Our target was Sm protein F, a eukaryotic subunit of the Sm ring that assembles on spliceosomal RNAs. The site ran from its N-terminal loop and helix to an exposed strand edge and a neighboring hydrophobic patch.

The target sequence: MSLTIKNPKQLLQELTGKSVAVKLKWGMEYRGVLKSFDNYMNFQLLNTEEYIDGVSQGNLGECLIRAHMP

The starting binder, a nanobody: QLQLVETGGGLVKPGGSLRLSCVVSGFTSDNYLLAWVRQAPGKELEWVSSISGSDGDPYYEDSVKGRFTISTDNAKNTLYLQMSSLKPEDTAVYYCARFDLGYLAILYWGQGTQVTVSS

In silico complex, binder last:
């Protein structure tokens, strides 16, 4: 992954199709393949696994993550 | 204890200045991007500015270029956005974000701080 992309929107476009983690401030972390994102920072992830305090809570399949809200 | 905590928002008159701070703690990666993002009422999120952790080279959207300055103070683990020549259209909730980049890209968000530019 290159840091030559300094525009965050372009960075998210580059990450589409790749494995990502979205960590929420409330302790939840969602790991999956980034399918899409929107201009409201909602992330659609595939094969999503939820982690709380580093412990897997299970696979949620495809889900929508609101990165700046619960 | 990974945290992003924004402070420094408030009410300011047009032409005024304000400095936003984001305390960025608990991170161990040296391959990252820090960013400020804002959302005005009823509008889409707008990327404002970002800075690379590796070379400190900043990026600014055209609407803020020349008026806003992004910087970091590594001794305080703090990201700053110095805002000058503020306009009513700068009114928004401002969010701090961090992109850790490695074999797995990790995105972190703060809670946001309200900036209101009004007479």
């Amino acid at each position: 992954m290159s840091l030559t992309i300094k525009n965050p929107k372009q960075l998210l476009q580059e990450l589409t199709g790749k494995s990502v983690a979205v960590k929420l401030k409330w302790g939840m972390e969602y790991r999956g393949v980034l399918k899409s994102f929107d201009n409201y920072m909602n992330f659609q992830l595939l094969n999503t696994e939820e982690y709380i305090d580093g412990v897997s809570q299970g696979n949620l399949g495809e889900c929508l993550i609101r990165a700046h809200m619960p | 204890q990974l945290q992003l905590v924004e402070t420094g928002g408030g009410l300011v008159k047009p032409g005024g200045s304000l400095r936003l701070s984001c305390v960025v703690s608990g991170f161990t990666s040296d391959n990252y991007l820090l960013a400020w993002v804002r959302q005005a009422p009823g509008k889409e999120l707008e990327w404002v500015s970002s800075i690379s952790g590796s070379d400190g080279d900043p990026y600014y959207e055209d609407s803020v270029k020349g008026r806003f300055t992004i910087s970091t103070d590594n001794a305080k683990n703090t990201l700053y956005l110095q805002m000058s020549s503020l306009k009513p259209e700068d009114t928004a909730v401002y969010y701090c974000a961090r992109f850790d980049l490695g074999y797995l890209a990790i995105l972190y968000w703060g809670q946001g701080t309200q900036v209101t530019v009004s007479s």

Residues are numbered sequentially along each chain, without an antibody scheme. Every structure and binding effect here came from computation, not from measurement.

At the start, the binder's CDR1 and CDR2 loops met the target between Leu3 and Pro8. CDR3 paired its backbone with target Ala21 and Lys23, while the framework covered target Asn39, Tyr40 and Met41. All replacements were in the binder, and each variant was compared with the best so far, the working design.

## Variant 1: N31D+D57E

We begin at the target's N-terminus, where binder Asn31 rested on target Leu3 and binder Asp57 formed a salt bridge with target Lys6. With N31D+D57E, computed binding hardly moved, and the starting design stayed. Asp31 still reached Leu3, but the longer Glu57 only grazed Lys6, suggesting that the salt bridge was not decisive.

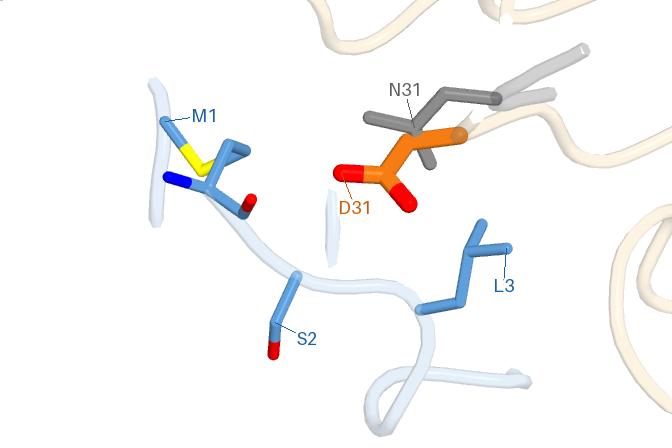
N31D beside target Met1, Ser2 and Leu3, with the old side chain gray, the new one orange and target residues blue. Throughout, dashed lines are the polar contacts of just the one model drawn; some don't hold up in repeat predictions, and the text doesn't count them.

## Variant 2: A105P+L107I

In CDR3, Ala105 touched target Leu15 and Leu107 touched target Phe43, and both bonded to the target's strand through their backbones. A105P+L107I was predicted to strengthen binding and became the working design. Those contacts survived, and Ile107 added target Val22. Proline restricts the backbone and isoleucine favors strands, so either may have steadied the pairing.

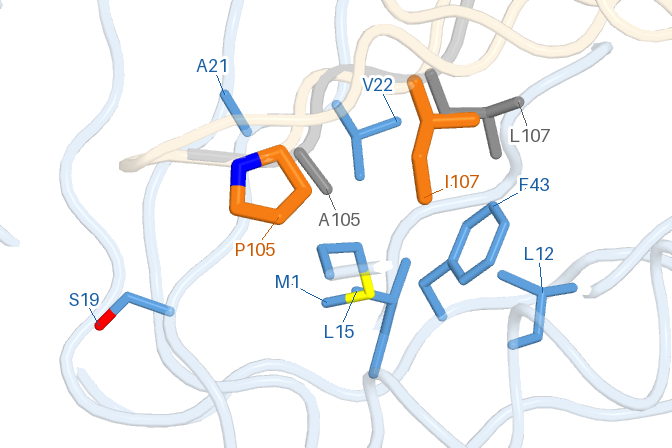
A105P and L107I with target Leu15, Ala21, Val22 and Phe43.

## Variant 3: Y32F+P105L

Tyr32 in CDR1 only brushed target Leu3, while Pro105 lay against target Leu15. Replacing both was expected to hurt, and the variant was dropped. Phe32 had no lasting contact. Leu105 gained target Val20, but binder Phe99 lost target Pro8 and Leu12, and binder Ile106 lost target Lys23. Extra bulk may have shifted CDR3.

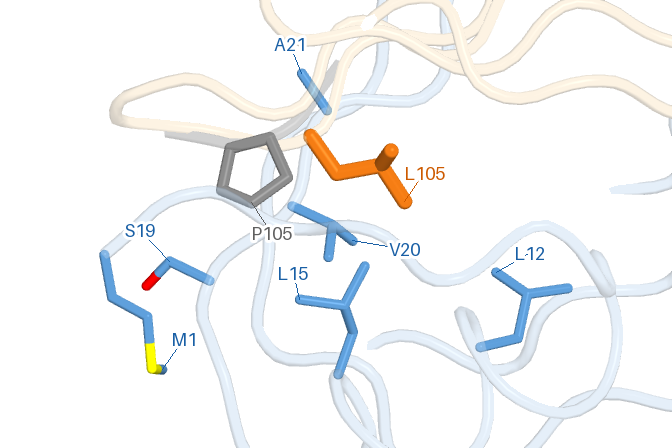
P105L among target Leu12, Leu15, Val20 and Ala21.

## Variant 4: L33M

Next came Leu33 in CDR1, which touched target Lys6, Pro8 and Leu11. L33M left computed binding about level and was not kept. Methionine held on to Leu11 and exchanged the other partners for target Leu3, apparently an even trade.

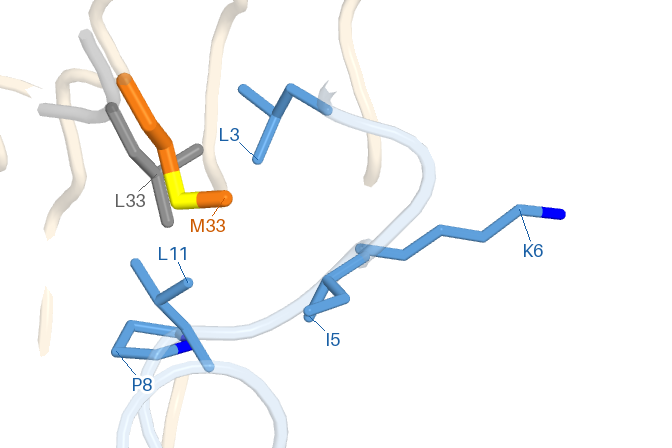
L33M near target Leu3, Lys6, Pro8 and Leu11.

## Variant 5: S52N+I106T

Ser52 in CDR2 leaned on target Lys6, and Ile106 in CDR3 spanned target Ala21 and Lys23. Computed binding went up with S52N+I106T, and both were carried forward. Asn52 now touched target Leu3 and hydrogen-bonded to its backbone. Thr106 kept the old partners, offering a strand-friendly but more polar side chain beside the lysine. Either could explain the gain.

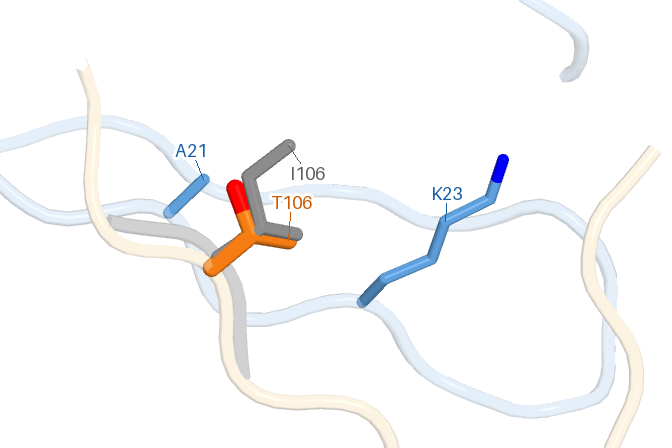
I106T opposite target Ala21 and Lys23.

## Variant 6: Y108Q

At the end of CDR3, Tyr108 lay along target Lys23. Y108Q was predicted to stabilize the complex and entered the working design. Glutamine still touched Lys23, while binder Trp109 gained target Phe43 and binder Trp47 lost target Met41. A flexible, polar side chain may suit this charged neighbor better than a ring does.

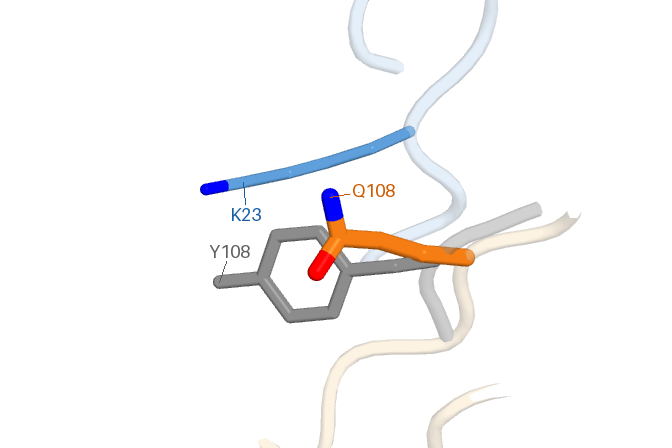
Y108Q next to target Lys23.

## Variant 7: P105A+Q108Y

What about restoring two original residues? Here alanine replaced Pro105, against target Leu15, and tyrosine replaced Gln108, against target Lys23. The pair was inferior by the score and was set aside. Direct contacts held, but binder Trp109 traded target Phe43 for His68. The returning ring, a looser backbone, or both could have been responsible.

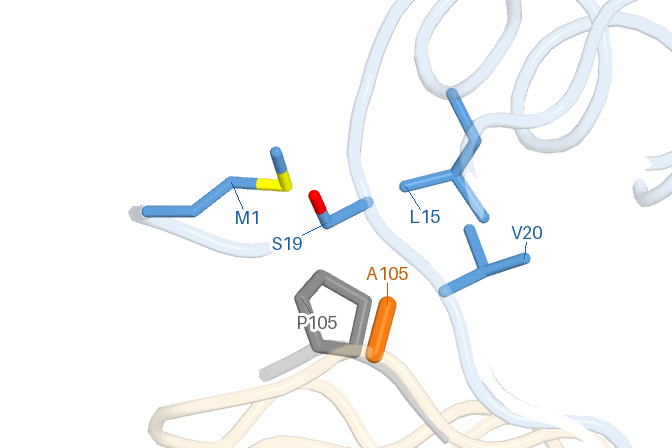
P105A with target Leu15, Ser19 and Val20.

## Variant 8: F27I+L104Y

Phe27 in CDR1 had no regular partner, whereas Leu104 in CDR3 covered target Ser19, Val20, Ala21 and Arg31. F27I+L104Y was predicted to weaken binding, so the working design stood. Tyr104 retained only Ala21 and Arg31. Its flat ring perhaps fitted the strand less well, although Ile27, still away from the interface, might have acted indirectly.

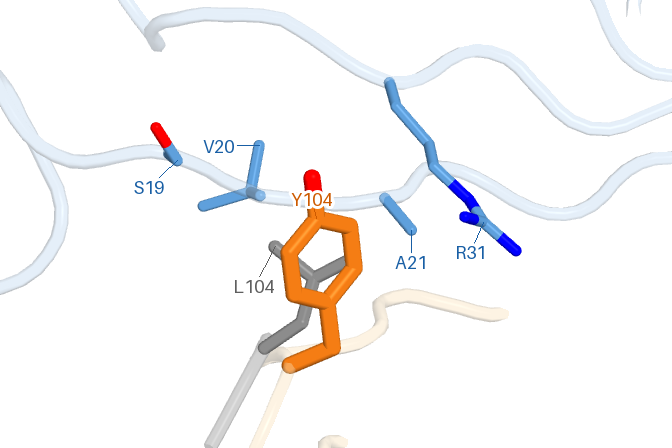
L104Y over target Ser19, Val20, Ala21 and Arg31.

## Variant 9: Q108F

We return to Gln108, beside target Lys23, this time replaced by phenylalanine. Computed binding went down, and glutamine stayed. Phe108 touched the same lysine, so the contacts alone offered no explanation. Still, rings with and without a hydroxyl had now trailed glutamine, which pointed toward aromatic bulk as the problem.

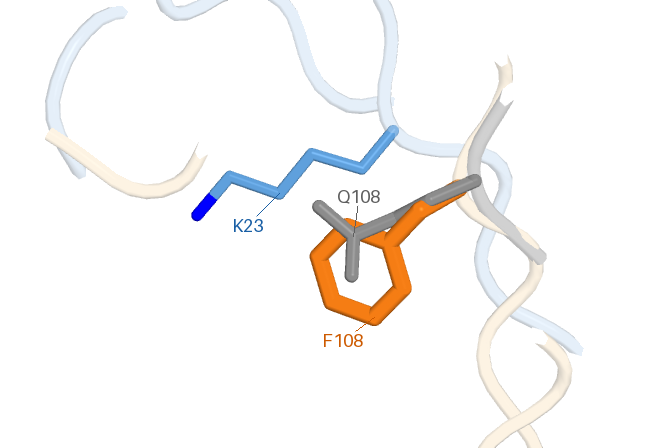
Q108F alongside target Lys23.

## Variant 10: L104M+I107Y

Leu104 sat on the target's strand and Arg31, and Ile107 faced target Phe43. L104M+I107Y was predicted to destabilize the complex and was discarded. Met104 preserved its partners, and Tyr107 even added target Met41, but binder Trp109 lost Phe43. The tyrosine may have crowded a patch shared with that tryptophan.

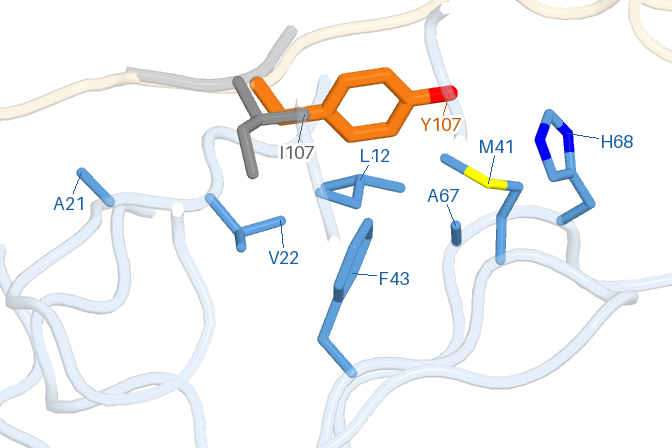
I107Y among target Leu12, Val22, Met41 and Phe43.

## Variant 11: P105K

This variant put lysine in place of Pro105, which touched target Leu15 and bonded to target Ala21. The replacement was expected to hurt, so proline remained. Lys105 added target Val20, yet binder Phe99 lost target Pro8 and binder Glu44 lost its hydrogen bond to target Asn39. A long, charged chain probably sat poorly on this hydrophobic surface and shifted the binder.

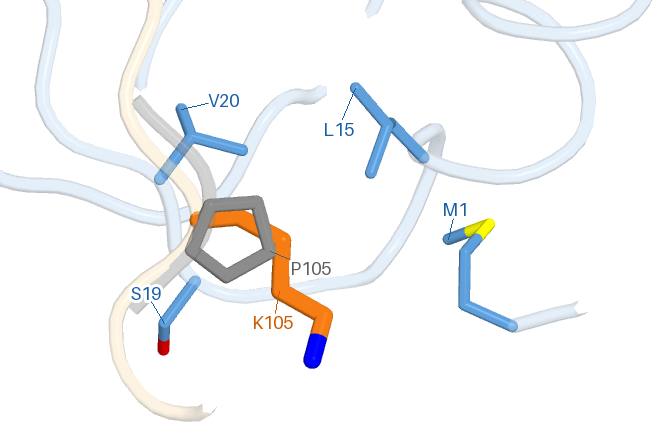
P105K near target Leu15, Ser19 and Val20.

## Variant 12: N31H+S54F

Back at the rim, Asn31 touched target Leu3, and Ser54 in CDR2 skimmed it. N31H+S54F made little difference to computed binding and was not adopted. Neither new side chain held a contact, which suggested that these positions contributed little.

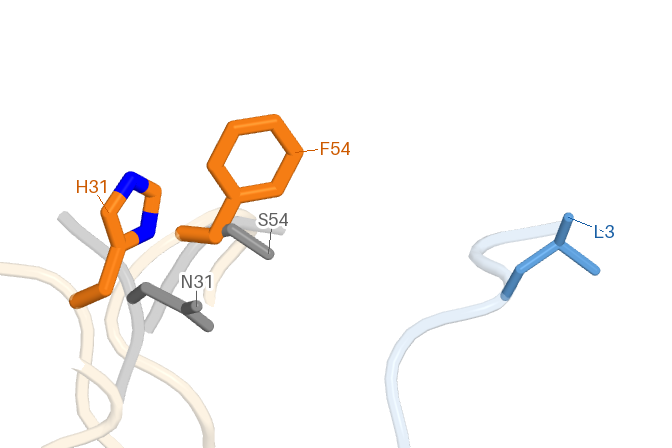
N31H and S54F with target Leu3.

## Variant 13: Y59S+P105M

Tyr59 in CDR2 lay across target Lys6 and Asn7, hydrogen-bonding to the latter, while Pro105 met target Leu15 and Ala21. With Y59S+P105M, computed binding went down sharply, and both were rejected. Ser59 kept only Lys6, and Met105 lost the backbone bond to Ala21. Loosening two separate anchors at once may explain the size of the drop.

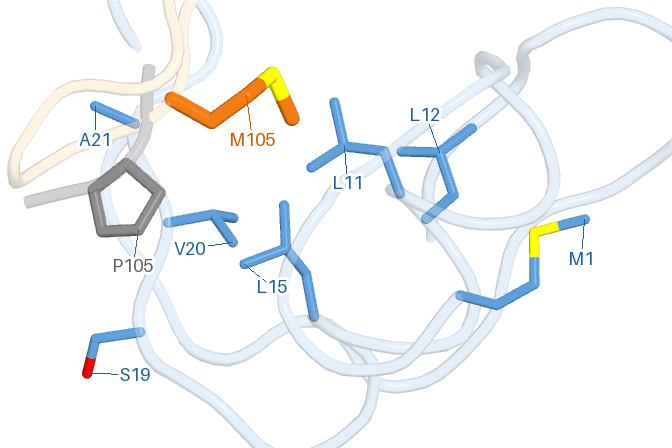
P105M amid target Leu11, Leu12, Leu15 and Ala21.

## Variant 14: L33M+L34S

L33M appeared again, now with L34S. Leu33 touched target Lys6, Pro8 and Leu11, while Leu34 had no steady partner. This variant was superior by the score and became the working design. Met33 kept those contacts and added target Ile5 and Asn7. Since methionine alone had been neutral, Ser34 may have repositioned CDR1 without engaging the target, though the replacements adopted in between could also have mattered.

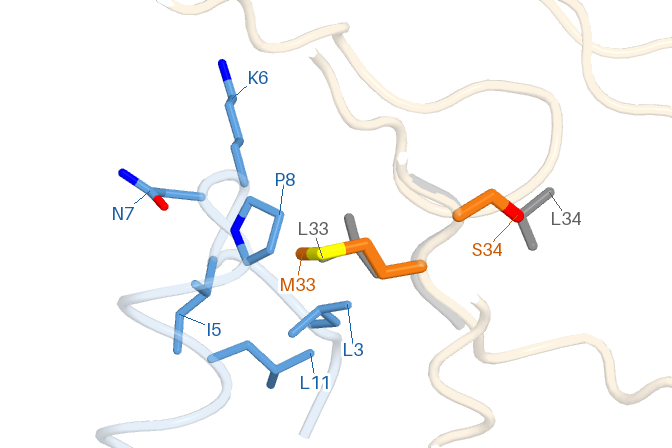
L33M and L34S with target Ile5, Lys6, Asn7, Pro8 and Leu11.

## Variant 15: L104P+P105A

These replacements moved the proline back one place. Leu104 had covered target Ser19 through Ala21 and Arg31, and Pro105 had touched target Leu15. The move was predicted to weaken binding and was not retained. Ala105 gained a backbone bond to Ser19, but Pro104 no longer reached Ala21 or Arg31. The lost packing may have outweighed the new bond.

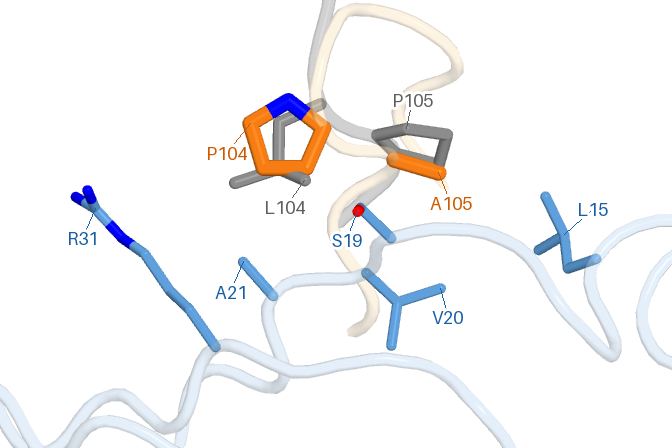
L104P and P105A with target Leu15, Ser19, Ala21 and Arg31.

## Variant 16: N52G+L101M

By now Asn52 simply rested on target Leu3, and Leu101 in CDR3 on target Leu11. N52G+L101M proved inferior by the score, leaving the working design unchanged. Met101 extended to target Leu3 and Leu15 as well, while Gly52 lost contact. Glycine may have loosened CDR2, but the two effects could not be separated.

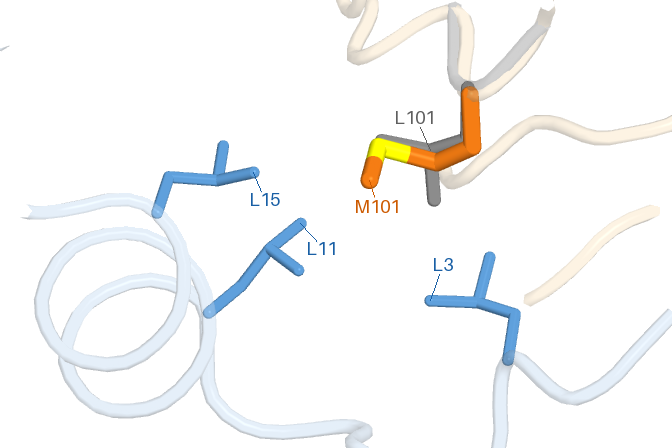
L101M beside target Leu3, Leu11 and Leu15.

## Variant 17: A35V+Y59T

Ala35 in CDR1 scarcely reached target Pro8, while Tyr59 covered target Lys6 through Pro8 and bonded to Asn7. A35V+Y59T was expected to hurt and went no further. Val35 now met Pro8, and Thr59 bonded to the Lys6 backbone but gave up Asn7 and Pro8. A small side chain apparently could not match the ring's coverage.

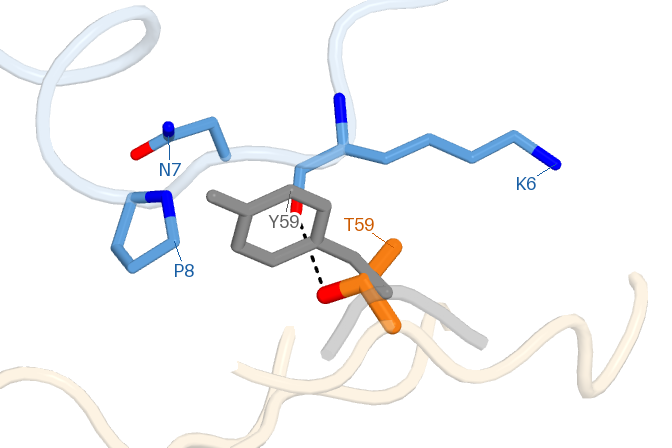
Y59T against target Lys6, Asn7 and Pro8.

## Variant 18: Q108Y

Here Gln108, still against target Lys23, reverted to tyrosine on its own. That was predicted to destabilize the complex, so glutamine was kept. Tyr108 touched Lys23, but binder Thr106 no longer did. The result fitted the idea that a ring was awkward beside this lysine.

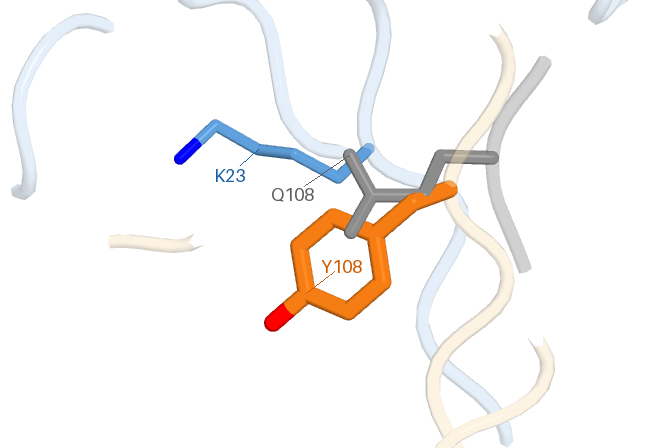
Q108Y facing target Lys23.

## Variant 19: Y32E+L104F

Tyr32 lay at the fringe of target Leu3, and Leu104 on the target's strand and Arg31. Y32E+L104F was predicted to weaken binding greatly and was rejected. Phe104 kept leucine's partners, Glu32 had none, and binder Tyr59 lost its hydrogen bond to target Asn7. These changes hardly explained so large a fall, though the new charge may have disturbed the binder's loops.

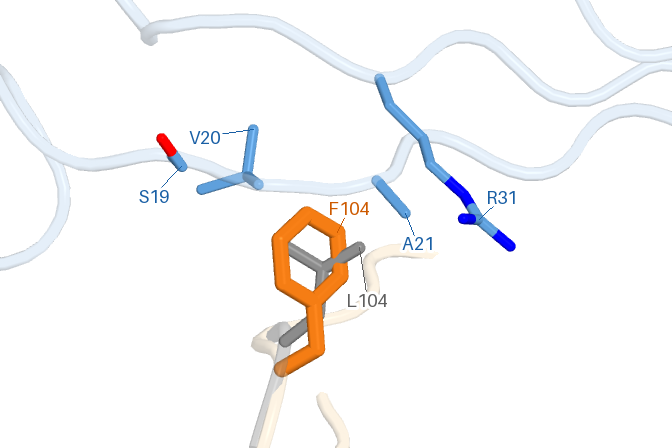
L104F over target Ser19, Val20, Ala21 and Arg31.

## What the predictions favored

The best design was variant 14, carrying L33M+L34S+S52N+A105P+I106T+L107I+Y108Q. It was far superior to the start by the score, and its interface was predicted with moderate confidence.

Its sequence: QLQLVETGGGLVKPGGSLRLSCVVSGFTSDNYMSAWVRQAPGKELEWVSSINGSDGDPYYEDSVKGRFTISTDNAKNTLYLQMSSLKPEDTAVYYCARFDLGYLPTIQWGQGTQVTVSS

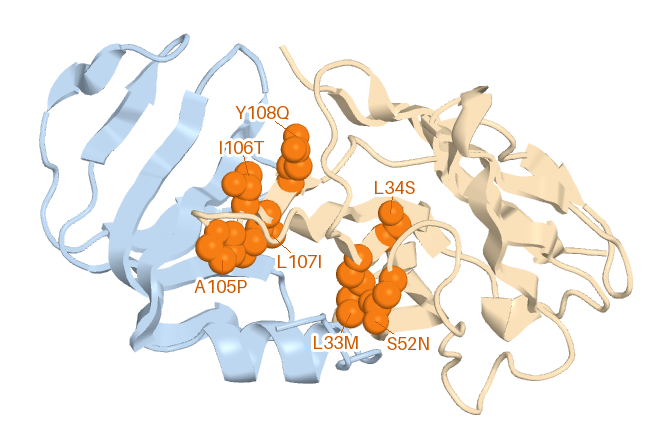
The final complex, with the target pale blue, the binder pale orange and side chains that differ from the start as orange spheres.

So what did this target want? Along its strand, the predictions favored a CDR3 paired backbone to backbone with target Ala21 and Lys23. The preferred loop had aliphatic Leu104, compact Pro105 against target Leu15, branched Thr106 and Ile107, and polar Gln108 beside the lysine. Single replacements supported the choices at 105 and 108, while the others rested on paired changes.

Around the target's N-terminal loop and helix, they favored broad packing from binder Met33, accompanied by Ser34, and from Tyr59, with Asn52 at the rim. Hydrophobic Phe99 and Leu101 of the binder covered the helix, and framework Leu45, Trp47 and Trp109 surrounded target Met41, although Phe99 and the framework were never varied.

The predictions argued against aromatic rings at binder position 108 and long side chains at 105 and, less certainly, against replacing Leu104 or Tyr32, enlarging Ile107 or shrinking Tyr59. Above all, they favored side chains that fitted their neighbors, since an extra contact at one position often came with losses at another.